Side-chain swaps in a nanobody against an Agaricales pherophorin domain-containing protein

A leucine at the start of a helix, directly after a phenylalanine, marks one surface patch of the target, a pherophorin domain-containing protein from Agaricales. The binder is a nanobody, whose three variable loops, CDR1 to CDR3, sit on a conserved framework. All structures and outcomes here are computed predictions, not laboratory measurements.

Target sequence: MLSAKSLFIAISTVVLTVSKANAFTGRATWDSLGTTPCPVQCTPLTDFRVALPVDLFPNGEHCCEKVQVTYQGTSLDVTFTDLFLAGQGSFNISLSNQAFAELAPLELDQISPVTWNFV

Starting nanobody: EVQLVESGGGVVQPGRSLRLSCAASGFSLSSFDMHWVRQAPGKGLEWIGNIDDSGRTHYNPSLKSLVTISRDDSTNTLYLQMNSLRAEDTAIYYCARKGHHESRDDPDGNSWGKGTLVTVSS

Predicted complex (target, then binder):
Amino acid sequence: MLSAKSLFIAISTVVLTVSKANAFTGRATWDSLGTTPCPVQCTPLTDFRVALPVDLFPNGEHCCEKVQVTYQGTSLDVTFTDLFLAGQGSFNISLSNQAFAELAPLELDQISPVTWNFV
Amino acid sequence: EVQLVESGGGVVQPGRSLRLSCAASGFSLSSFDMHWVRQAPGKGLEWIGNIDDSGRTHYNPSLKSLVTISRDDSTNTLYLQMNSLRAEDTAIYYCARKGHHESRDDPDGNSWGKGTLVTVSS
């Protein structure tokens, strides 16, 4: 009975799994500065911003929190300041021009896959 | 020119109902996914729900039993019906049009109204 379990240092795996299970995966596009929907200006106001799917945090959760976005091994910290209407039903995000440009040329219009999570 | 103008806000007593309107011009409501979003004083944006171009609605689970979104294509007007209003429903209410393209370079990008204030006060 136990023999298979002893393998099972697998338990260390649980820790790693929890860490990875919290990241979201989707497509990123970019958009101009629109209305900032967070209740206060996220201070300090940064050029590195993200809009998250409108239905994912629909009650004002996490506004102004930092999100780490990773694309092809490059990571960038952005501030959650906007709701992404086109992201409804997905984990797709929209980045400010400046944030997107740190990950890929603006000419690509969108990039995939990106992973993101609150930090 | 795309314009969205919300109206119907004001001071209302708790327990009452209120219908907000969003008059659209420069485009046909029936061709776009339309959203209602609100922002209470000192709070983040809260998504209320949407009505898509096929007339299907989706709602924030927290508000689902209290709100109804509809539209009248003949007057090009979007509506938000709110029932059993509470003090925490005090907010600026915005309508928004989801663009057909997610990119900034699309002239049909997202458009927002300026909002209408609803104050629920006894």

Residues are numbered sequentially along each chain, not by an antibody scheme. Every swap is in the binder, and each round modifies the baseline, the best design so far. The starting design has no reliable placement on the target, so its contacts cannot be assigned.

Round 1. Glu102→Tyr and Asn110→Phe put aromatic rings at two polar CDR3 positions. Scoring the pair suggests poorer binding, and neither is kept. Rings offer more surface to bury, but the variant has no dependable pose to show where they would lie.

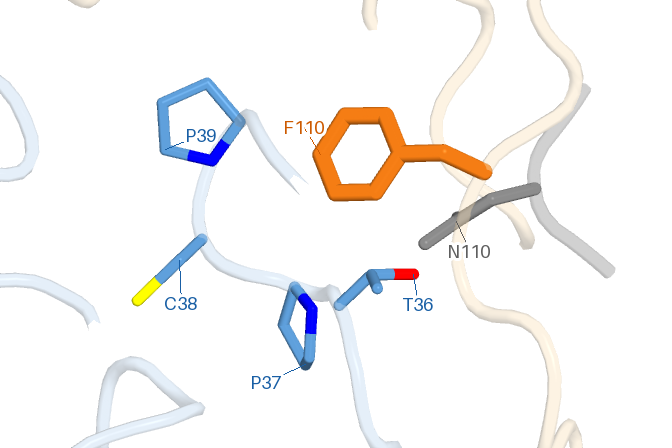
Asn110→Phe, with the old binder laid onto the new pose, shows the old side chain in gray, the new one in orange and target Thr36, Pro37, Cys38 and Pro39 in blue. In every panel, a dashed line is a polar contact in that particular model; the discussion ignores those that don't recur across predictions.

Round 2. Phe32→Tyr adds a hydroxyl in CDR1, and Asp105→Ser removes a negative charge from CDR3. If both are introduced, the predicted verdict is impaired binding, so the baseline stands. Placement remains too uncertain to suggest why.

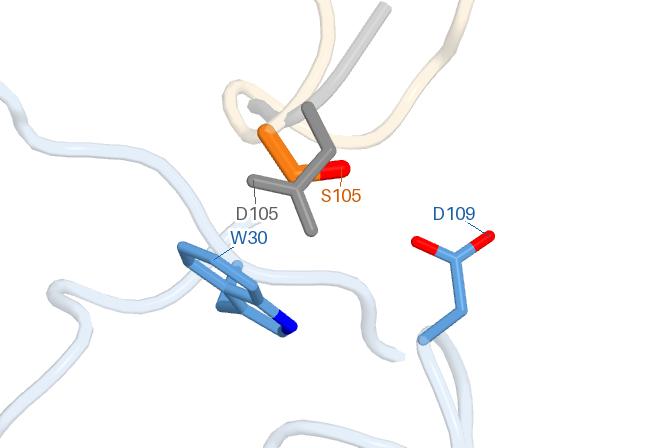
Asp105→Ser is shown with target Trp30 and Asp109.

Round 3. Ala96→Tyr, Arg104→Tyr, Asp105→Tyr and Asn110→Thr make CDR3 rich in tyrosine. In short, binding is likely worse, and the set is dropped. Tyrosine is common in antibody interfaces, yet adding it here yields no settled pose.

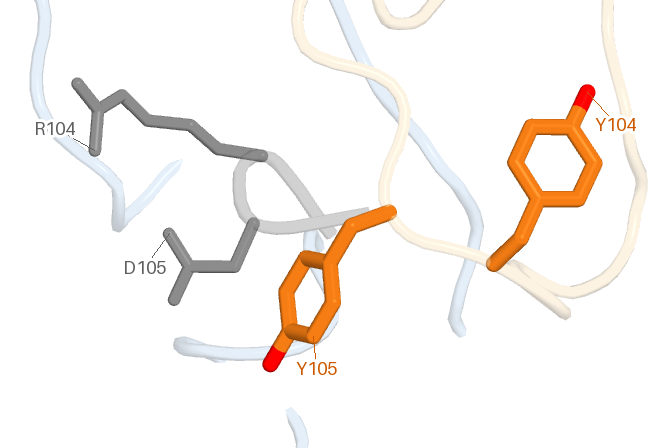
Arg104→Tyr and Asp105→Tyr are shown with the old binder overlaid on the new pose and no target residue near enough to draw.

Round 4. His101→Tyr and Arg104→Gln enlarge a ring and remove a positive charge in mid-CDR3. On evaluation, this binder is expected to bind more weakly than the baseline and is set aside. Its contacts remain unresolved.

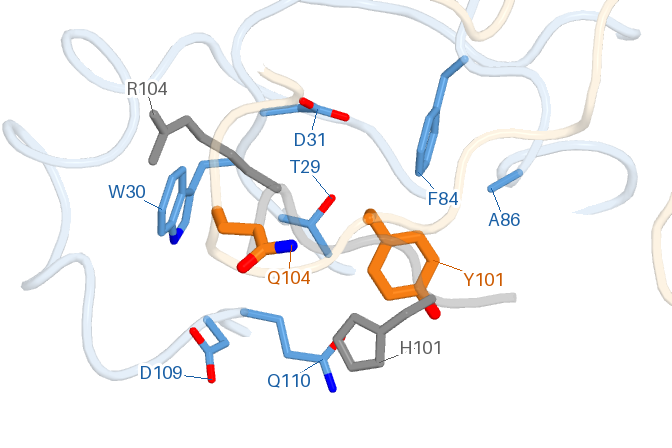
Arg104→Gln and His101→Tyr appear with target residues including Trp30, Asp31, Phe84 and Asp109.

Round 5. His35→Gln replaces a CDR1 ring with an amide, while Glu102→Ala trims an acid from CDR3. According to the prediction, the swaps make the binder worse at holding the target, and both are discarded. No trustworthy pose emerges to explain the loss.

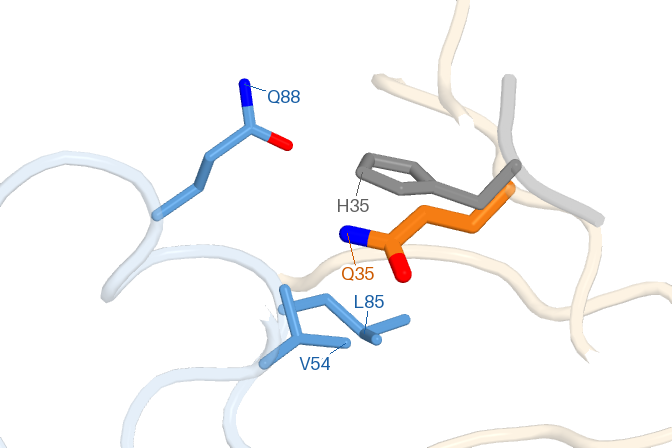
His35→Gln is shown with target Val54, Leu85 and Gln88.

Round 6. Ala96→Lys places a charge at the base of CDR3, and Glu102→Leu makes its middle more hydrophobic. The binder bearing them underperforms the baseline in the prediction and is not retained. Its position on the target is still unclear.

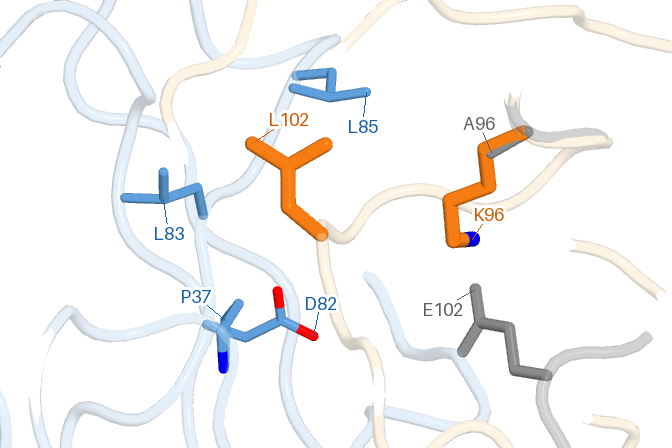
Glu102→Leu and Ala96→Lys appear with target Pro37, Asp82, Leu83 and Leu85, the old binder overlaid on the new pose.

Round 7. Lys98→Phe and Arg104→Lys, both in CDR3, exchange one basic residue for a ring and the other for a different base. Scoring them suggests poorer binding, leaving the baseline unchanged. Without a credible pose, the cause stays open.

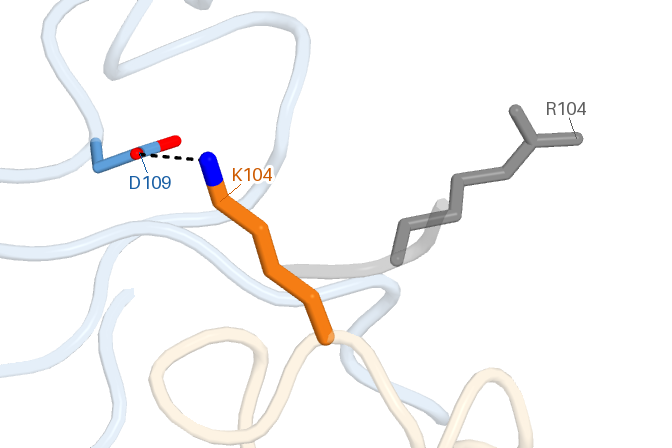
Arg104→Lys appears with target Asp109, the old binder overlaid on the new pose.

Round 8. His35→Gln in CDR1 is now paired with Arg97→Met, which removes a charge at the base of CDR3. With both introduced, the computed verdict is impairment, and they are dropped. The pose is again unreliable, and the glutamine's effect cannot be separated from its partner's.

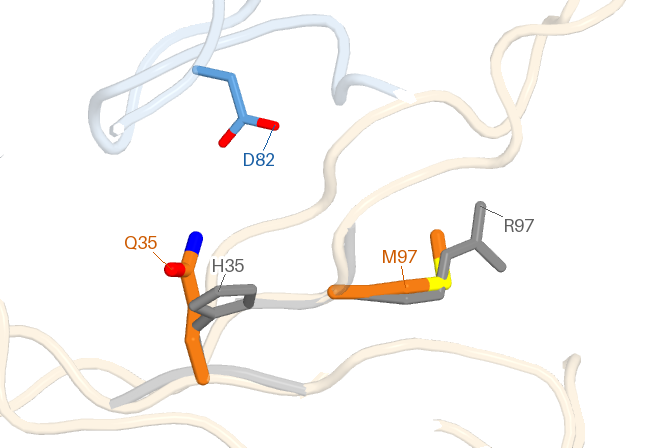
His35→Gln and Arg97→Met appear with target Asp82, the old binder overlaid on the new pose.

Round 9. His101→Asn, Glu102→Asp, Arg104→Lys and Asn110→Trp shrink three CDR3 side chains and greatly enlarge a fourth. The short version is likely worse binding, so none is kept. There are no firm contacts to interpret.

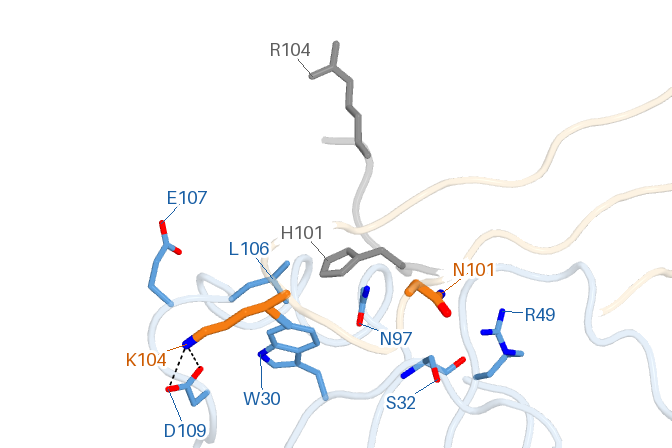
Arg104→Lys and His101→Asn appear with target residues including Trp30, Glu107 and Asp109, the old binder overlaid on the new pose.

Round 10. His35→Glu adds an acid to CDR1, while Glu102→Thr, Arg104→His and Asp105→Leu strip charges from CDR3. Once evaluated, this binder is predicted to bind more weakly than the baseline, which remains the starting design. It too lacks a well-defined placement.

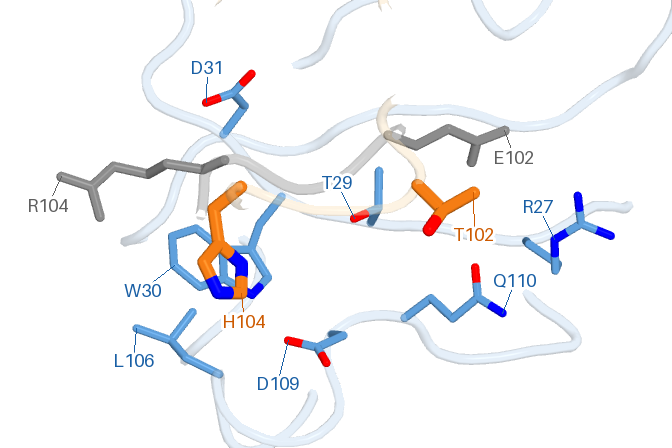
Arg104→His and Glu102→Thr appear with target residues including Arg27, Trp30, Asp31 and Asp109.

Round 11. Ser31→Asp in CDR1 accompanies Asp106→Arg, Pro107→His and Asn110→Glu late in CDR3, all at positions without assignable contacts. According to the prediction, they make the binder better at holding the target, and all four enter the baseline. A pose can now be read. Binder Glu110 lies against target Phe84 and Leu85 and hydrogen-bonds to the Leu85 backbone, while binder His107 rests on target Trp30. Binder Asp31 and Arg106 make no consistent contact. Glutamate plausibly offers both reach to the backbone and a carbon stem for packing, and losing proline may free the loop to reshape, but no swap can be credited alone.

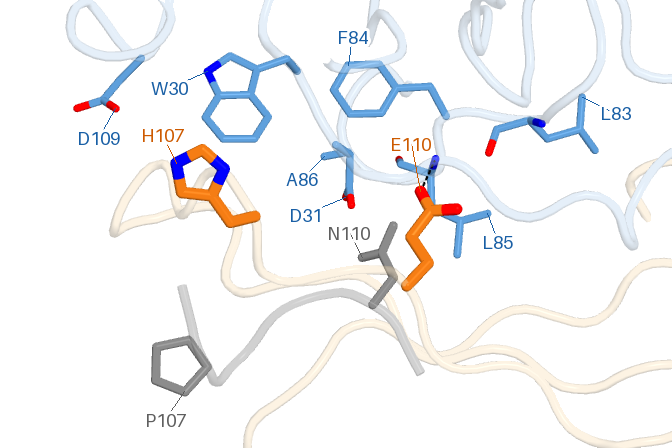
Asn110→Glu and Pro107→His appear with target residues including Trp30, Asp31, Phe84 and Leu85.

Round 12. Arg104→Leu and Gly109→Ala alter CDR3, where the arginine has no stable partner and the glycine grazes target Asp31. The binder bearing them is predicted to underperform the baseline and is discarded. Leu104 only brushes target Asp109, and Ala109 holds no contact. Binder His107 leaves target Trp30, binder Glu46 leaves target Asn59, and binder Asn60 loses its hydrogen bond to the backbone of target Pro58. The loop may need glycine's flexibility, or leucine may suit an acidic neighbor less well than arginine does.

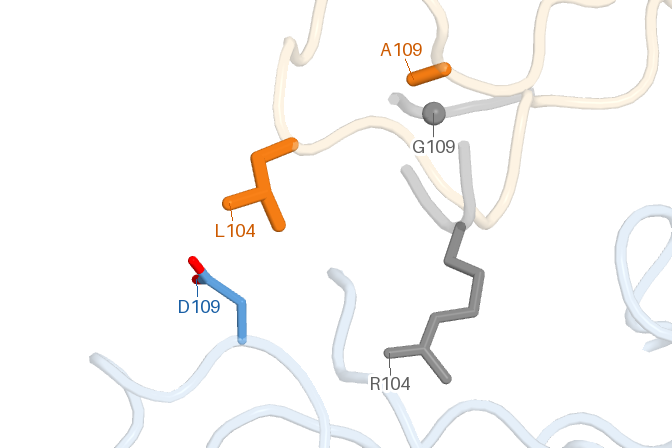
Arg104→Leu and Gly109→Ala appear with target Asp109, the old binder overlaid on the new pose.

Round 13. Asp108→Ser and Glu110→Thr remove two CDR3 acids. The first lightly touches target Asp31, and the second packs against target Phe84 and Leu85 and bonds to the latter's backbone. Scoring the pair suggests poorer binding, so both acids stay. The variant no longer has a reliable pose. Threonine may be too short to make the backbone bond, although the change at 108 could also be responsible.

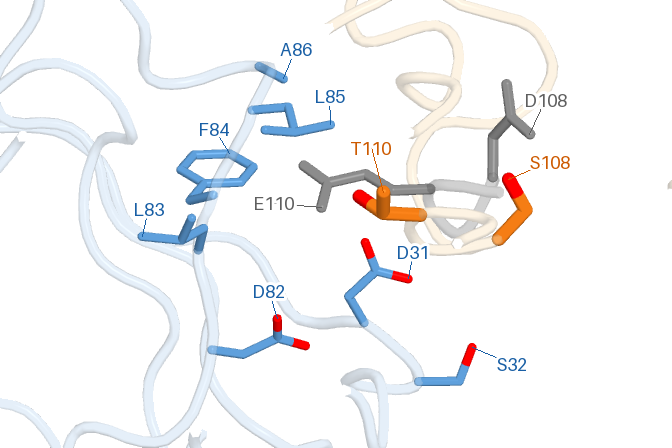
Glu110→Thr and Asp108→Ser appear with target residues including Asp31, Phe84 and Leu85.

Round 14. His58→Asn changes a CDR2 residue that skims target Gln88, and Lys98→Ser shortens a CDR3 residue lying against target Leu85 and Ala86. If both are introduced, the predicted verdict is improvement, and they join the baseline. Each new residue keeps its predecessor's contacts, but the framework contacts shift. Binder Trp47 gains packing with target Gln88, as does binder Trp112 with target Leu85. Hydrogen bonds from binder Asn60 to the target Pro58 backbone and from binder Ser62 to target Asn59 disappear. Removing a long, charged side chain beside the leucine may let the tryptophans settle closer, though the two swaps are not tested separately.

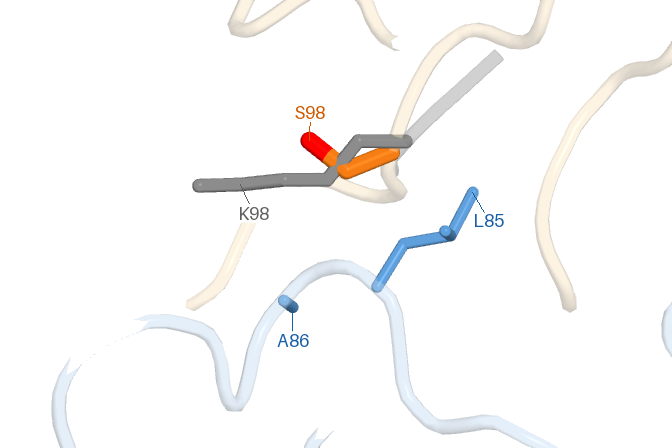
Lys98→Ser is shown with target Leu85 and Ala86.

Round 15. Ser28→Thr and Asp33→Ser change two CDR1 residues with no persistent target contact. In short, binding is likely better, and both are carried forward. Neither new residue engages the target steadily, but binder His107 moves from target Trp30 to target Asp31 and Leu33, bonding to that aspartate through its own backbone. The contacts do not explain this indirect effect. One possibility is that shedding a negative charge eases the approach to an aspartate-rich site.

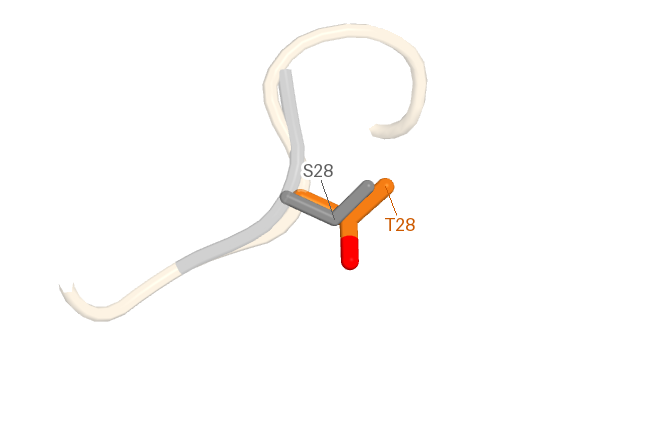
Ser28→Thr is shown with no target residue near enough to draw.

Round 16. His35→Tyr enlarges a CDR1 residue packed against target Leu85 and Gln88, and Arg97→Phe replaces a CDR3 residue that just reaches the same leucine. On evaluation, this binder is expected to bind more weakly than the baseline and is not kept. Tyr35 packs against target Val54 and Leu85 and hydrogen-bonds to target Gln88 and the Leu85 backbone, while Phe97 remains marginal. However, binder Trp47 loses target Gln88, and binder His107 loses both its backbone bond to target Asp31 and its packing with target Leu33. The new rings may disturb the wider fit enough to outweigh the local gains.

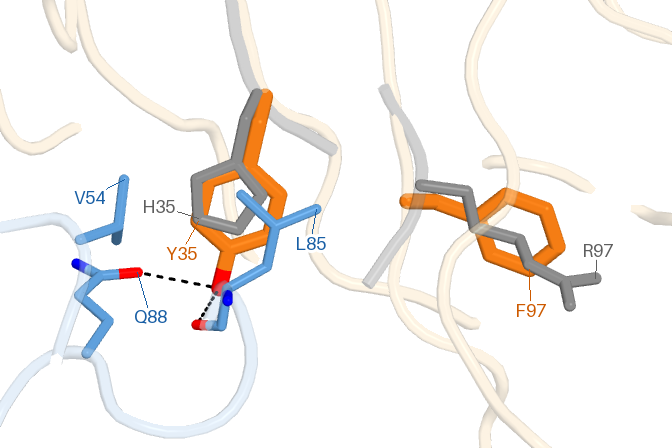
His35→Tyr and Arg97→Phe appear with target Val54, Leu85 and Gln88.

The best design is that of round 15, carrying Ser28→Thr, Ser31→Asp, Asp33→Ser, His58→Asn, Lys98→Ser, Asp106→Arg, Pro107→His and Asn110→Glu. It is predicted to be far better than the start, with moderate confidence in the modelled interface.

Final nanobody: EVQLVESGGGVVQPGRSLRLSCAASGFTLSDFSMHWVRQAPGKGLEWIGNIDDSGRTNYNPSLKSLVTISRDDSTNTLYLQMNSLRAEDTAIYYCARSGHHESRDRHDGESWGKGTLVTVSS

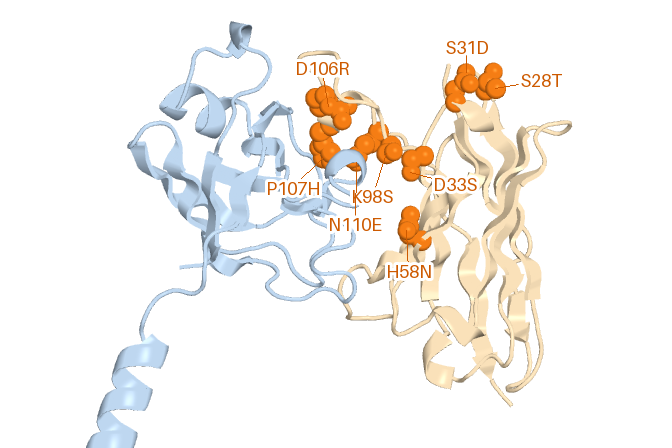
The final complex shows the target in pale blue, the binder in pale orange and the side chains that differ from the start as orange spheres.

The predictions favor a binder that surrounds target Leu85, here with His35, Ser98, Glu110 and Trp112. They point to a side chain at 110 that can reach the leucine's backbone and accept a hydrogen bond, a small neutral residue at 98 and a modest ring at 35. Because swaps always come in groups, these preferences are inferences.

A second anchor is the polar ring of binder His107, which hydrogen-bonds to target Asp31 and packs against target Leu33 and Asp82. Binder Asp108 also bonds to target Asp31 through its backbone, despite their like charges, and binder Arg104 lies against target Asp109. The framework, left unvaried, supplies large hydrophobic side chains: Leu45 meets target Pro37 and Leu83, and Trp47 meets target Val54, Asp55, Pro58 and Gln88. Both also form backbone hydrogen bonds with the target, while binder Glu46 and Asn60 engage target Asn59.

The predictions disfavor shortening 108 and 110 together, pairing leucine at 104 with alanine at 109, and placing tyrosine at 35 with phenylalanine at 97. Every set that replaces binder His35, Glu102, Arg104 or Asp105 also fares worse, mostly without a readable pose. Overall, they favor preserving the fit at both target Leu85 and target Asp31 over adding contacts at one position.